The site on the Actinomycetes Ser-tRNA(Ala) deacylase AlaX posed a mixed chemical problem. An antibody Fv had to cover strands bearing nonpolar side chains, satisfy the backbone of a glycine-rich turn, and accommodate arginines lying near an acidic loop. All structures and binding outcomes described here were computed rather than measured.

Target sequence: MTTADFDRHGRTHRLELTDQSVREWDATVLDAGAEDGIVLDRSAFYPGGGGQPPDEGVLLWGGVRTRIVGVRKGDDLALLPHEDDPIPPSAHPCAARWKTYAAPR

Starting Fv: VH: QVQLQQWGAGLLKPSETLSLTCAVYGGSFSNQAWSWIRQPPGKGLEWIGEINPNGKTYYNPSLKSRVTISVDTSKNQFSLKLSSVTAADTAVYYCARKGIETLSSSFYNWGQGTLVTVSS VL: DVVMTQSPLSLPVTPGEPASISCRSSQSVVEKGAWSYFDWYLQKPGQSPQLLIYLDSKRASGVPDRFSGSGSGTDFTLKISRVEAEDVGVYYCMQLYDDTFTFGQGTKVEIK

In silico complex, binder last:
Amino acid sequence: MTTADFDRHGRTHRLELTDQSVREWDATVLDAGAEDGIVLDRSAFYPGGGGQPPDEGVLLWGGVRTRIVGVRKGDDLALLPHEDDPIPPSAHPCAARWKTYAAPR
Amino acid sequence: QVQLQQWGAGLLKPSETLSLTCAVYGGSFSNQAWSWIRQPPGKGLEWIGEINPNGKTYYNPSLKSRVTISVDTSKNQFSLKLSSVTAADTAVYYCARKGIETLSSSFYNWGQGTLVTVSS
Amino acid sequence: DVVMTQSPLSLPVTPGEPASISCRSSQSVVEKGAWSYFDWYLQKPGQSPQLLIYLDSKRASGVPDRFSGSGSGTDFTLKISRVEAEDVGVYYCMQLYDDTFTFGQGTKVEIK
Repeated sequence: MTTADFDRHGRTHRLELTDQSVREWDATVLDAGAEDGIVLDRSAFYPGGGGQPPDEGVLLWGGVRTRIVGVRKGDDLALLPHEDDPIPPSAHPCAARWKTYAAPR
Repeated sequence: QVQLQQWGAGLLKPSETLSLTCAVYGGSFSNQAWSWIRQPPGKGLEWIGEINPNGKTYYNPSLKSRVTISVDTSKNQFSLKLSSVTAADTAVYYCARKGIETLSSSFYNWGQGTLVTVSS
Repeated sequence: DVVMTQSPLSLPVTPGEPASISCRSSQSVVEKGAWSYFDWYLQKPGQSPQLLIYLDSKRASGVPDRFSGSGSGTDFTLKISRVEAEDVGVYYCMQLYDDTFTFGQGTKVEIK
């Protein structure tokens, strides 16, 4: 119940399951492709479900950004990149960040 | 430690094409974004455009019709062409590398600048 | 079109005193789903610009603690807690909004 299996999906540690305040985090790309998506070693992007849409955001790497426009649950938790954006290579470090909204808080 | 060195003709006549080259030393050229920024004398900075690792280019809308940014990976160089120049294009032109060390889209490494003057 | 407005445009300072520069984006209301980041750059006299603050509030490597960035939405601020003589130059904010980078007009900081 409180094991590492609780907060994992495939190869990804799901940070949001133990800390709901995570908005920025460092990660490593485990696998990546334009069609297959991007798998990180750790992520706080919510994949959707329970009436909630999947999270969106960006990966910052190599001086560029890759927009994340969705999350797909399969054997791994795959981040879905924007079609126009470059794909980080496997083993590349990245910084992930939630989409910024300008709303009164 | 990454160094950017830039060159190109510094004096142009109206209607000519501005052409600048930036060479990259001391770091990886692949999987990087490369940018050009300019600064008219006594004025502020203006982003011209960039080229991403996938070859996709993004240009300032005000310049888009006249700008081409390209890379030559065999020489670790990238270039700027700006066609149909006028006196308004007189500026110091900078090449820049996006910050890999910061894992961000920031302009971390800058070239030394090249003054390009467009005569009347 | 995004317009970045800095205030003040000229800031005479006395060493040892604090300084503050504000930056506002012309986005009407910050749109839900827009990708936006702010940077701050310093151009010292005769030099190329250098990065100070990135991703709204993070200090670049080698930048002293006296520099801090803050803000949200369309309004951002750079603060220098105790200005030093080496801090003179022109400060630029910059916003990444979607695919476009836009610089502010600059704030000239000089010793009075």

Numbering is sequential along each chain, not by an antibody scheme. Each mutant was made from the best design so far, called the parent sequence.

## Mutant 1: heavy-chain L103A/light-chain S36Y

Heavy-chain L103 in CDR-H3 rested on target C94 and A95, while light-chain S36 in CDR-L1 grazed target T100. The binder bearing L103A/S36Y was predicted to stick about as well as the parent sequence, which was retained. The alanine only brushed target L60 and W61, and the tyrosine found no steady partner, suggesting that the leucine's packing was dispensable in this setting.

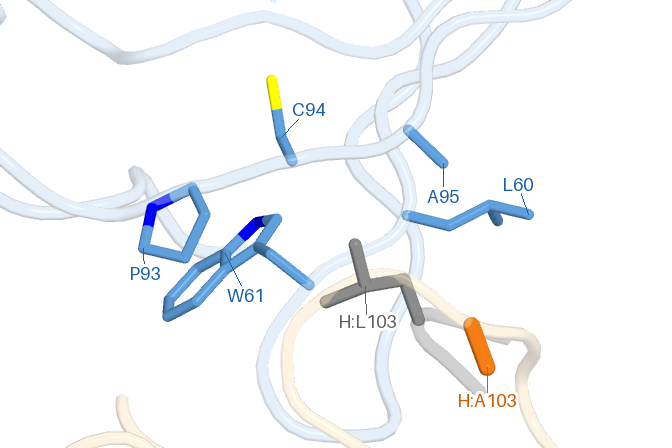
Heavy-chain L103A, with the old side chain gray, the new one orange, and target L60, W61, P93, C94 and A95 blue. Dashes in these pictures mark polar contacts in a single prediction; a bond that most other predictions lack is treated as absent in the text.

## Mutant 2: light-chain D99N

Light-chain D99 in CDR-L3 formed a salt bridge with target R65. D99N rendered the binder more potent in the prediction, and this mutant became the parent sequence. The asparagine hydrogen-bonded to target R65 and D85. A neutral amide probably suited this mixed patch because it could engage the arginine without repelling the nearby aspartates. The pose also shifted, pairing the backbones of heavy-chain A33 and target G62 and letting heavy-chain K56 hydrogen-bond to the backbone of target D84.

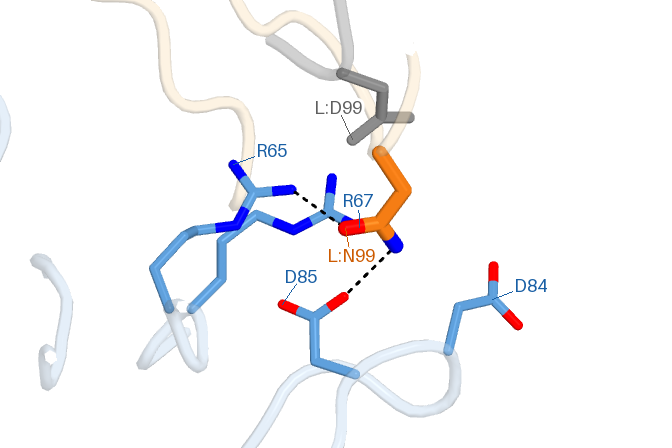
Light-chain D99N with target R65, R67, D84 and D85.

## Mutant 3: light-chain S28R/V29I

Neither light-chain S28 nor V29, both in CDR-L1, touched the target steadily. With S28R/V29I, predicted engagement was severely impaired. No reliable pose emerged, so contacts could not explain the loss.

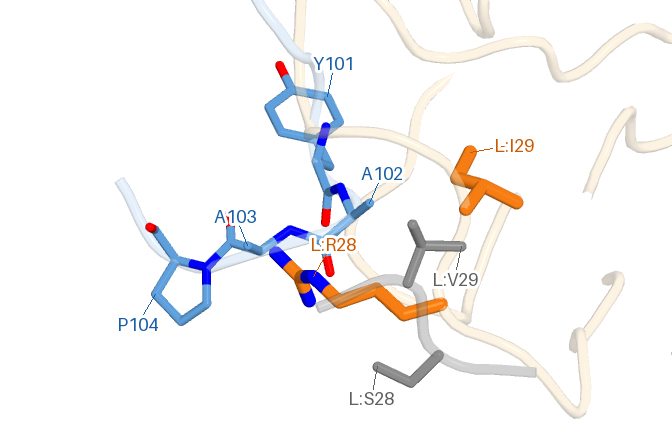
Light-chain S28R/V29I laid onto the earlier pose, near target Y101 to P104.

## Mutant 4: heavy-chain N31I/light-chain E31S

Heavy-chain N31 in CDR-H1 skimmed target G62, P89 and H92, whereas light-chain E31 in CDR-L1 had no regular partner. Computed binding after N31I/E31S was greatly reduced. The Fv could not be placed with confidence, and neither edit could be singled out.

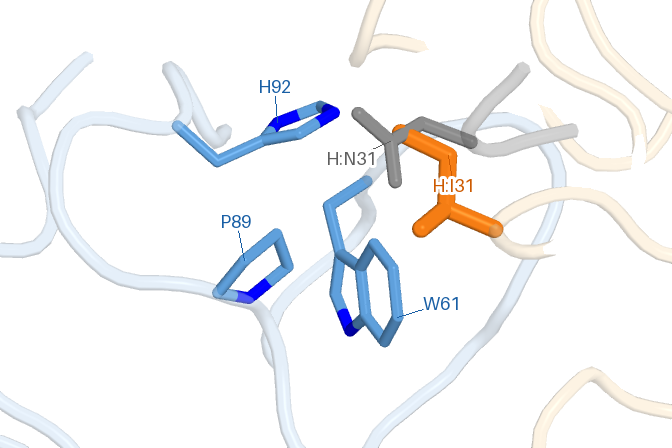
Heavy-chain N31I with target W61, P89 and H92.

## Mutant 5: heavy-chain N52L/light-chain K32S

Heavy-chain N52 in CDR-H2 lay against target P86, and light-chain K32 in CDR-L1 against target E56. When N52L/K32S was tried, modelled binding held roughly steady, and the parent sequence stayed. In a shifted pose, the leucine covered target V64 and P86, while the serine met target R67 and hydrogen-bonded to the I68 backbone. Losses elsewhere, including the heavy-chain K56 hydrogen bond, may have offset these gains.

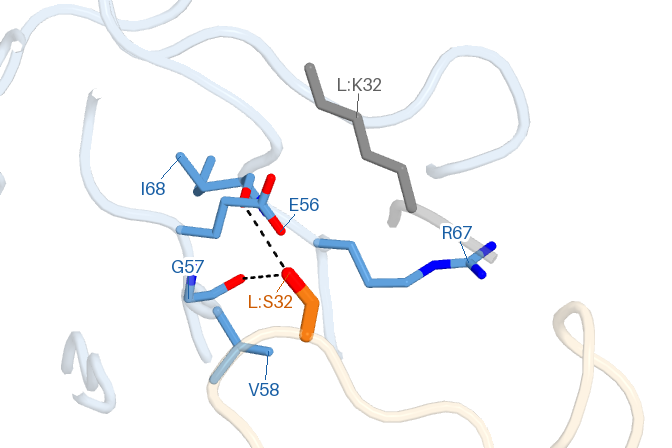
Light-chain K32S near target E56, R67 and I68, with the old binder laid onto the new pose.

## Mutant 6: light-chain V29P

Light-chain V29 had no lasting target contact. The binder bearing V29P was predicted to stick worse than the parent sequence. The proline grazed target T100, and heavy-chain K56 and Y58 both lost hydrogen bonds to the target D84 backbone. Proline's constrained backbone may have reshaped CDR-L1 and altered how the Fv sat.

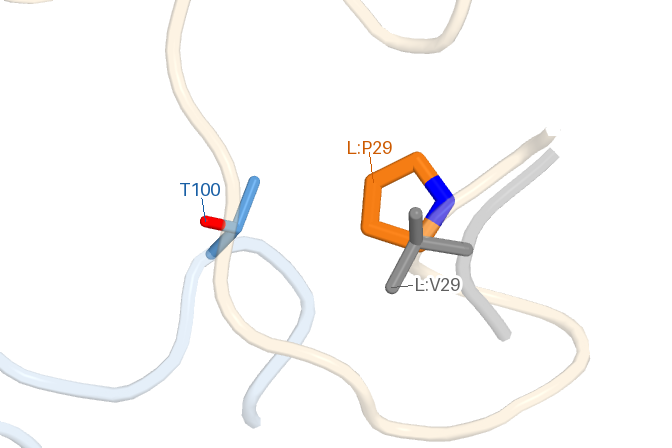
Light-chain V29P near target T100, with the old binder laid onto the new pose.

## Mutant 7: light-chain V29W/L55Y

Light-chain V29 lacked a steady partner, while light-chain L55 in CDR-L2 leaned on target L60 and R97. V29W/L55Y left the binder less potent in the prediction. The tryptophan reached target Y101, but the tyrosine kept only L60, and the backbone bond between heavy-chain A33 and target G62 disappeared. The added aromatic bulk may have disturbed the fit, though neither edit was tested alone.

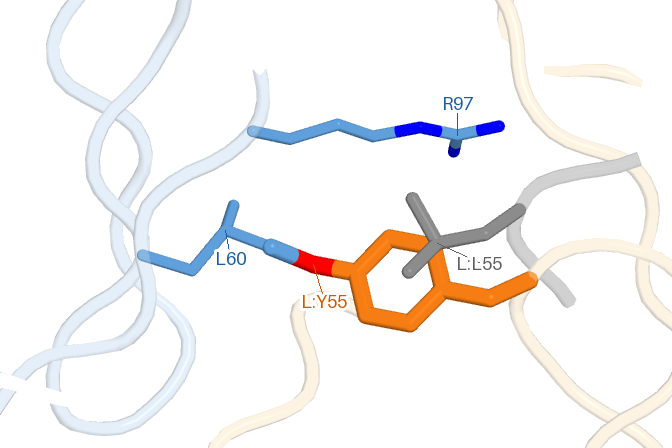
Light-chain L55Y with target L60 and R97.

## Mutant 8: light-chain S36T

Light-chain S36 made no consistent contact in this parent sequence. With S36T, predicted engagement was essentially preserved, and the edit was not kept. Threonine found no partner either, so its extra methyl group probably mattered little.

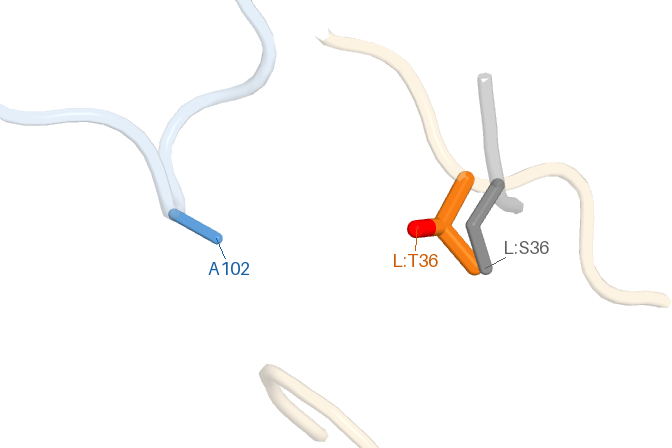
Light-chain S36T with target A102.

## Mutant 9: light-chain G33R/D56R

The backbone of light-chain G33 in CDR-L1 hydrogen-bonded to target E56, while light-chain D56 in CDR-L2 had no steady contact. Computed binding after G33R/D56R was sharply reduced. There was no dependable pose to interpret, leaving lost glycine flexibility and added positive charge as possible causes.

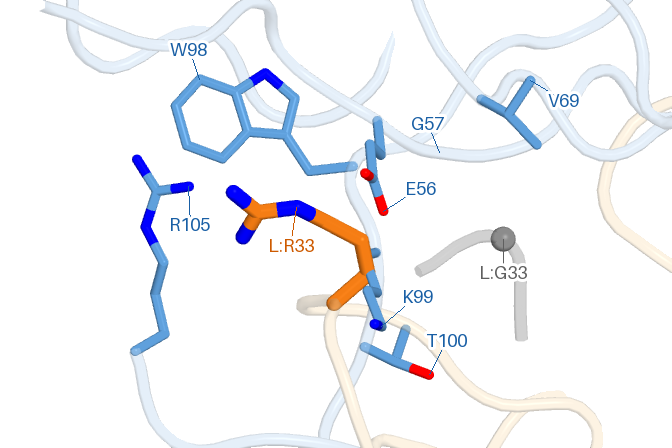
Light-chain G33R laid onto the earlier pose, near target E56, W98, K99 and T100.

## Mutant 10: light-chain D98Y

Light-chain D98 in CDR-L3 formed a salt bridge with target R67, although it also sat near the like-charged target D84. When D98Y was tried, modelled binding dropped. The new residue made a backbone hydrogen bond to target R65, but the pose shifted and heavy-chain A33 lost its bond to target G62. The salt bridge was probably worth more than any relief from repulsion.

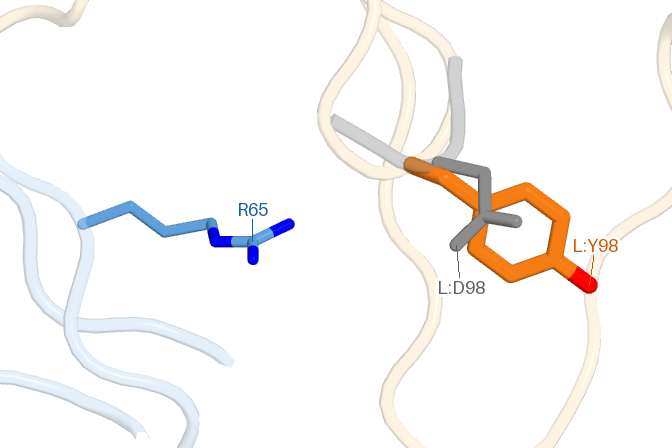
Light-chain D98Y near target R65, with the old binder laid onto the new pose.

## Mutant 11: heavy-chain N31G/P53M

Heavy-chain N31 lightly touched target G62, P89 and H92, and heavy-chain P53 in CDR-H2 rested on target W61. The binder bearing N31G/P53M was predicted to stick better, and it became the parent sequence. The methionine spread across target W61, P89 and H92, while the glycine only skimmed G62 and H92. Heavy-chain Y58 gained packing against target P86, although heavy-chain K56 lost its hydrogen bond. A flexible nonpolar side chain plausibly fitted this cluster of rings better than proline, perhaps using room left by glycine, but the credit belonged to the pair.

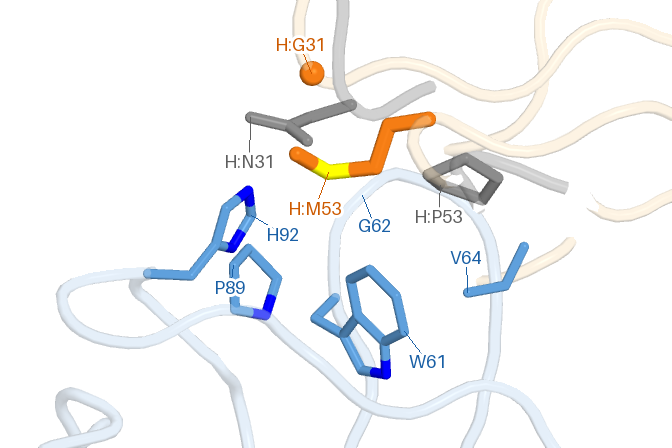
Heavy-chain N31G/P53M with target W61, G62, V64, P89 and H92.

## Mutant 12: heavy-chain K98R

Heavy-chain K98 in CDR-H3 lay against target G63 and hydrogen-bonded to its backbone. K98R rendered the binder far less potent in the prediction. The Fv adopted a different pose, with arginine merely brushing target W61, G62 and V64. Since charge was conserved, the broad guanidinium group probably could not fit where lysine's compact amine had.

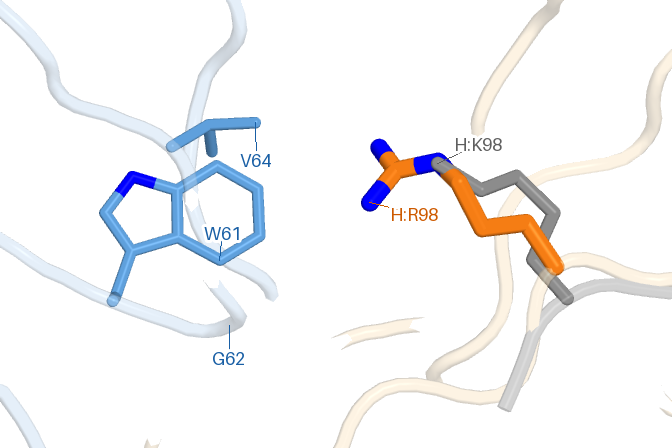
Heavy-chain K98R near target W61, G62 and V64, with the old binder laid onto the new pose.

## Mutant 13: heavy-chain Y58F/light-chain V29I

Heavy-chain Y58 in CDR-H2 hydrogen-bonded to the target D84 backbone and covered P86, while light-chain V29 now rested on target Y101. With Y58F/V29I, predicted engagement was badly impaired. The pose shifted, neither new residue held those contacts, and heavy-chain M53 left target W61 and H92. Losing the tyrosine hydroxyl was a plausible cause, but V29I, also present in mutant 3, could have contributed.

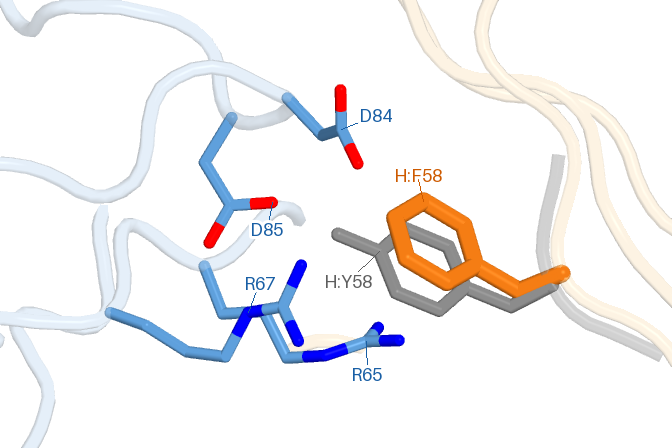
Heavy-chain Y58F near target R65, R67, D84 and D85, with the old binder laid onto the new pose.

## Mutant 14: heavy-chain T102R

Heavy-chain T102 in CDR-H3 just reached target A95. Computed binding after T102R was about unchanged, and the parent sequence stayed. The arginine formed a salt bridge with target E24, which perhaps only repaid the cost of desolvating and ordering a long side chain.

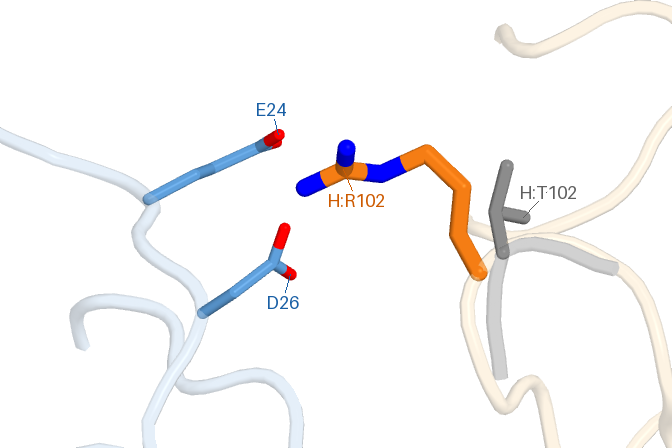
Heavy-chain T102R with target E24 and D26.

## Mutant 15: light-chain L55I

Light-chain L55 contacted target L60 and R97. When L55I was tried, modelled binding held about level, and the edit was not carried forward. Isoleucine kept only R97, while heavy-chain T102 gained contact with target W61, possibly an even exchange.

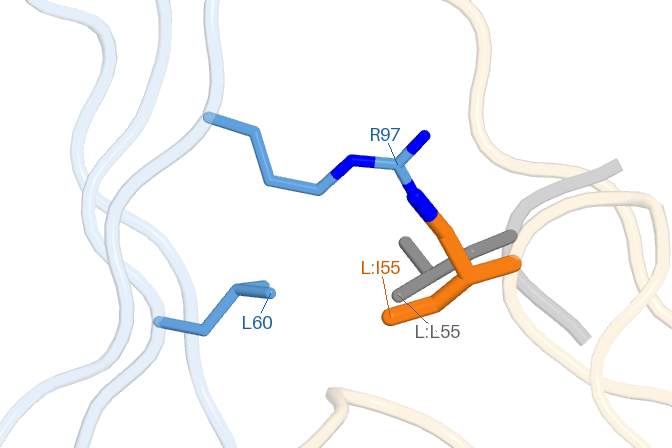
Light-chain L55I with target L60 and R97.

## Mutant 16: heavy-chain N52L/light-chain V30L

Heavy-chain N52 now grazed target V64 and P86, and light-chain V30 in CDR-L1 had no steady partner. The binder bearing N52L/V30L was predicted to stick far worse than the parent sequence. Heavy-chain L52 covered both target residues, but heavy-chain A33 and N54 lost their bonds to the backbones of target G62 and I87. Light-chain L30 gained no contact. Because N52L had been tolerated in mutant 5, suspicion fell on V30L or on a poor match with the neighbouring heavy-chain M53.

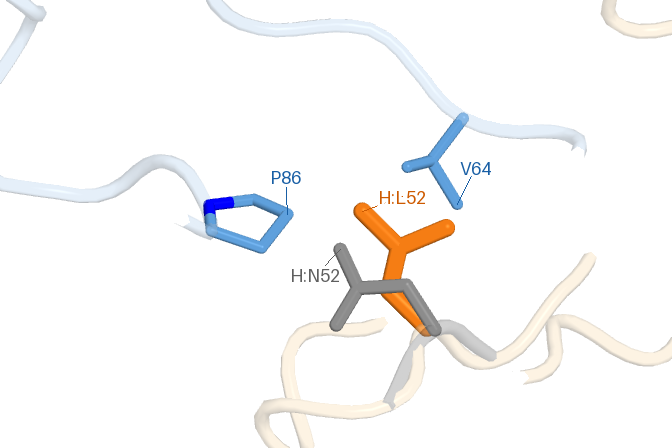
Heavy-chain N52L near target V64 and P86, with the old binder laid onto the new pose.

## Mutant 17: heavy-chain K56R/light-chain V30L

Heavy-chain K56 in CDR-H2 only brushed target D84, and light-chain V30 lacked a lasting contact. K56R/V30L left the binder much less potent in the prediction. In a different pose, the arginine formed a salt bridge with target D31 and a hydrogen bond to the target L30 backbone, close to the like-charged target R11. The leucine again found no partner. V30L had now accompanied both this loss and the previous one, hinting at an indirect effect on CDR-L1.

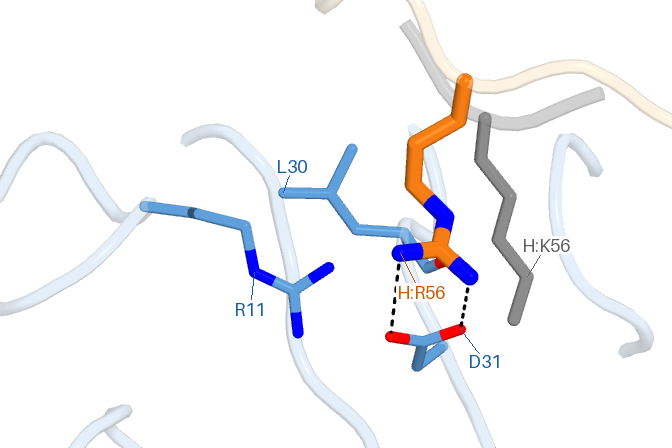
Heavy-chain K56R near target R11, L30 and D31, with the old binder laid onto the new pose.

## Mutant 18: light-chain V29L/G33S

Light-chain V29 lay against target Y101, and light-chain G33 skimmed target R67. With V29L/G33S, predicted engagement was severely impaired. No trustworthy pose remained, so a change in CDR-L1 shape was only a guess.

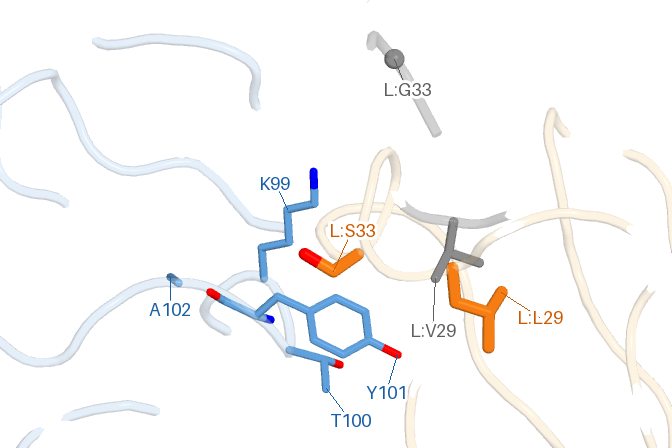
Light-chain V29L/G33S laid onto the earlier pose, near target K99 to A102.

## What the predictions favored

The best design was mutant 11, carrying light-chain D99N and heavy-chain N31G/P53M. It was predicted to bind far better than the starting Fv, with moderate confidence in its interface.

Final Fv: VH: QVQLQQWGAGLLKPSETLSLTCAVYGGSFSGQAWSWIRQPPGKGLEWIGEINMNGKTYYNPSLKSRVTISVDTSKNQFSLKLSSVTAADTAVYYCARKGIETLSSSFYNWGQGTLVTVSS VL: DVVMTQSPLSLPVTPGEPASISCRSSQSVVEKGAWSYFDWYLQKPGQSPQLLIYLDSKRASGVPDRFSGSGSGTDFTLKISRVEAEDVGVYYCMQLYDNTFTFGQGTKVEIK

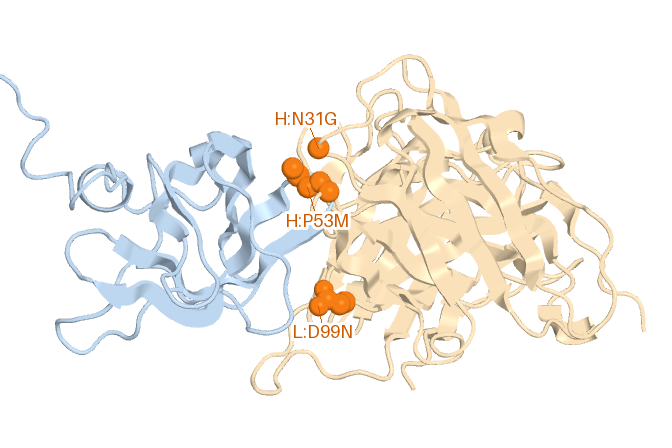
The final complex, with the target pale blue, the binder pale orange, and side chains that differ from the start as orange spheres.

At the target's charged patch, the predictions favored a neutral amide at light-chain 99, bridging R65 and D85, beside an aspartate at light-chain 98 facing R67. Over target W61, P89 and H92, they favored flexible, nonpolar methionine at heavy-chain 53 together with glycine at heavy-chain 31. The preferred pose also gripped the target's backbone, at G62 through heavy-chain A33, at G63 through heavy-chain K98, at I87 through heavy-chain N54, and at D84 through heavy-chain Y58.

Light-chain 55 accepted leucine or isoleucine, and an extra salt bridge from heavy-chain 102 brought no clear predicted gain. The edits to avoid were arginine at heavy-chain 98, tyrosine at light-chain 98 and, less certainly, phenylalanine at heavy-chain 58. The predictions also favored keeping light-chain V29, V30 and G33: every mutant that altered one of them fared worse, although only V29P was tested alone.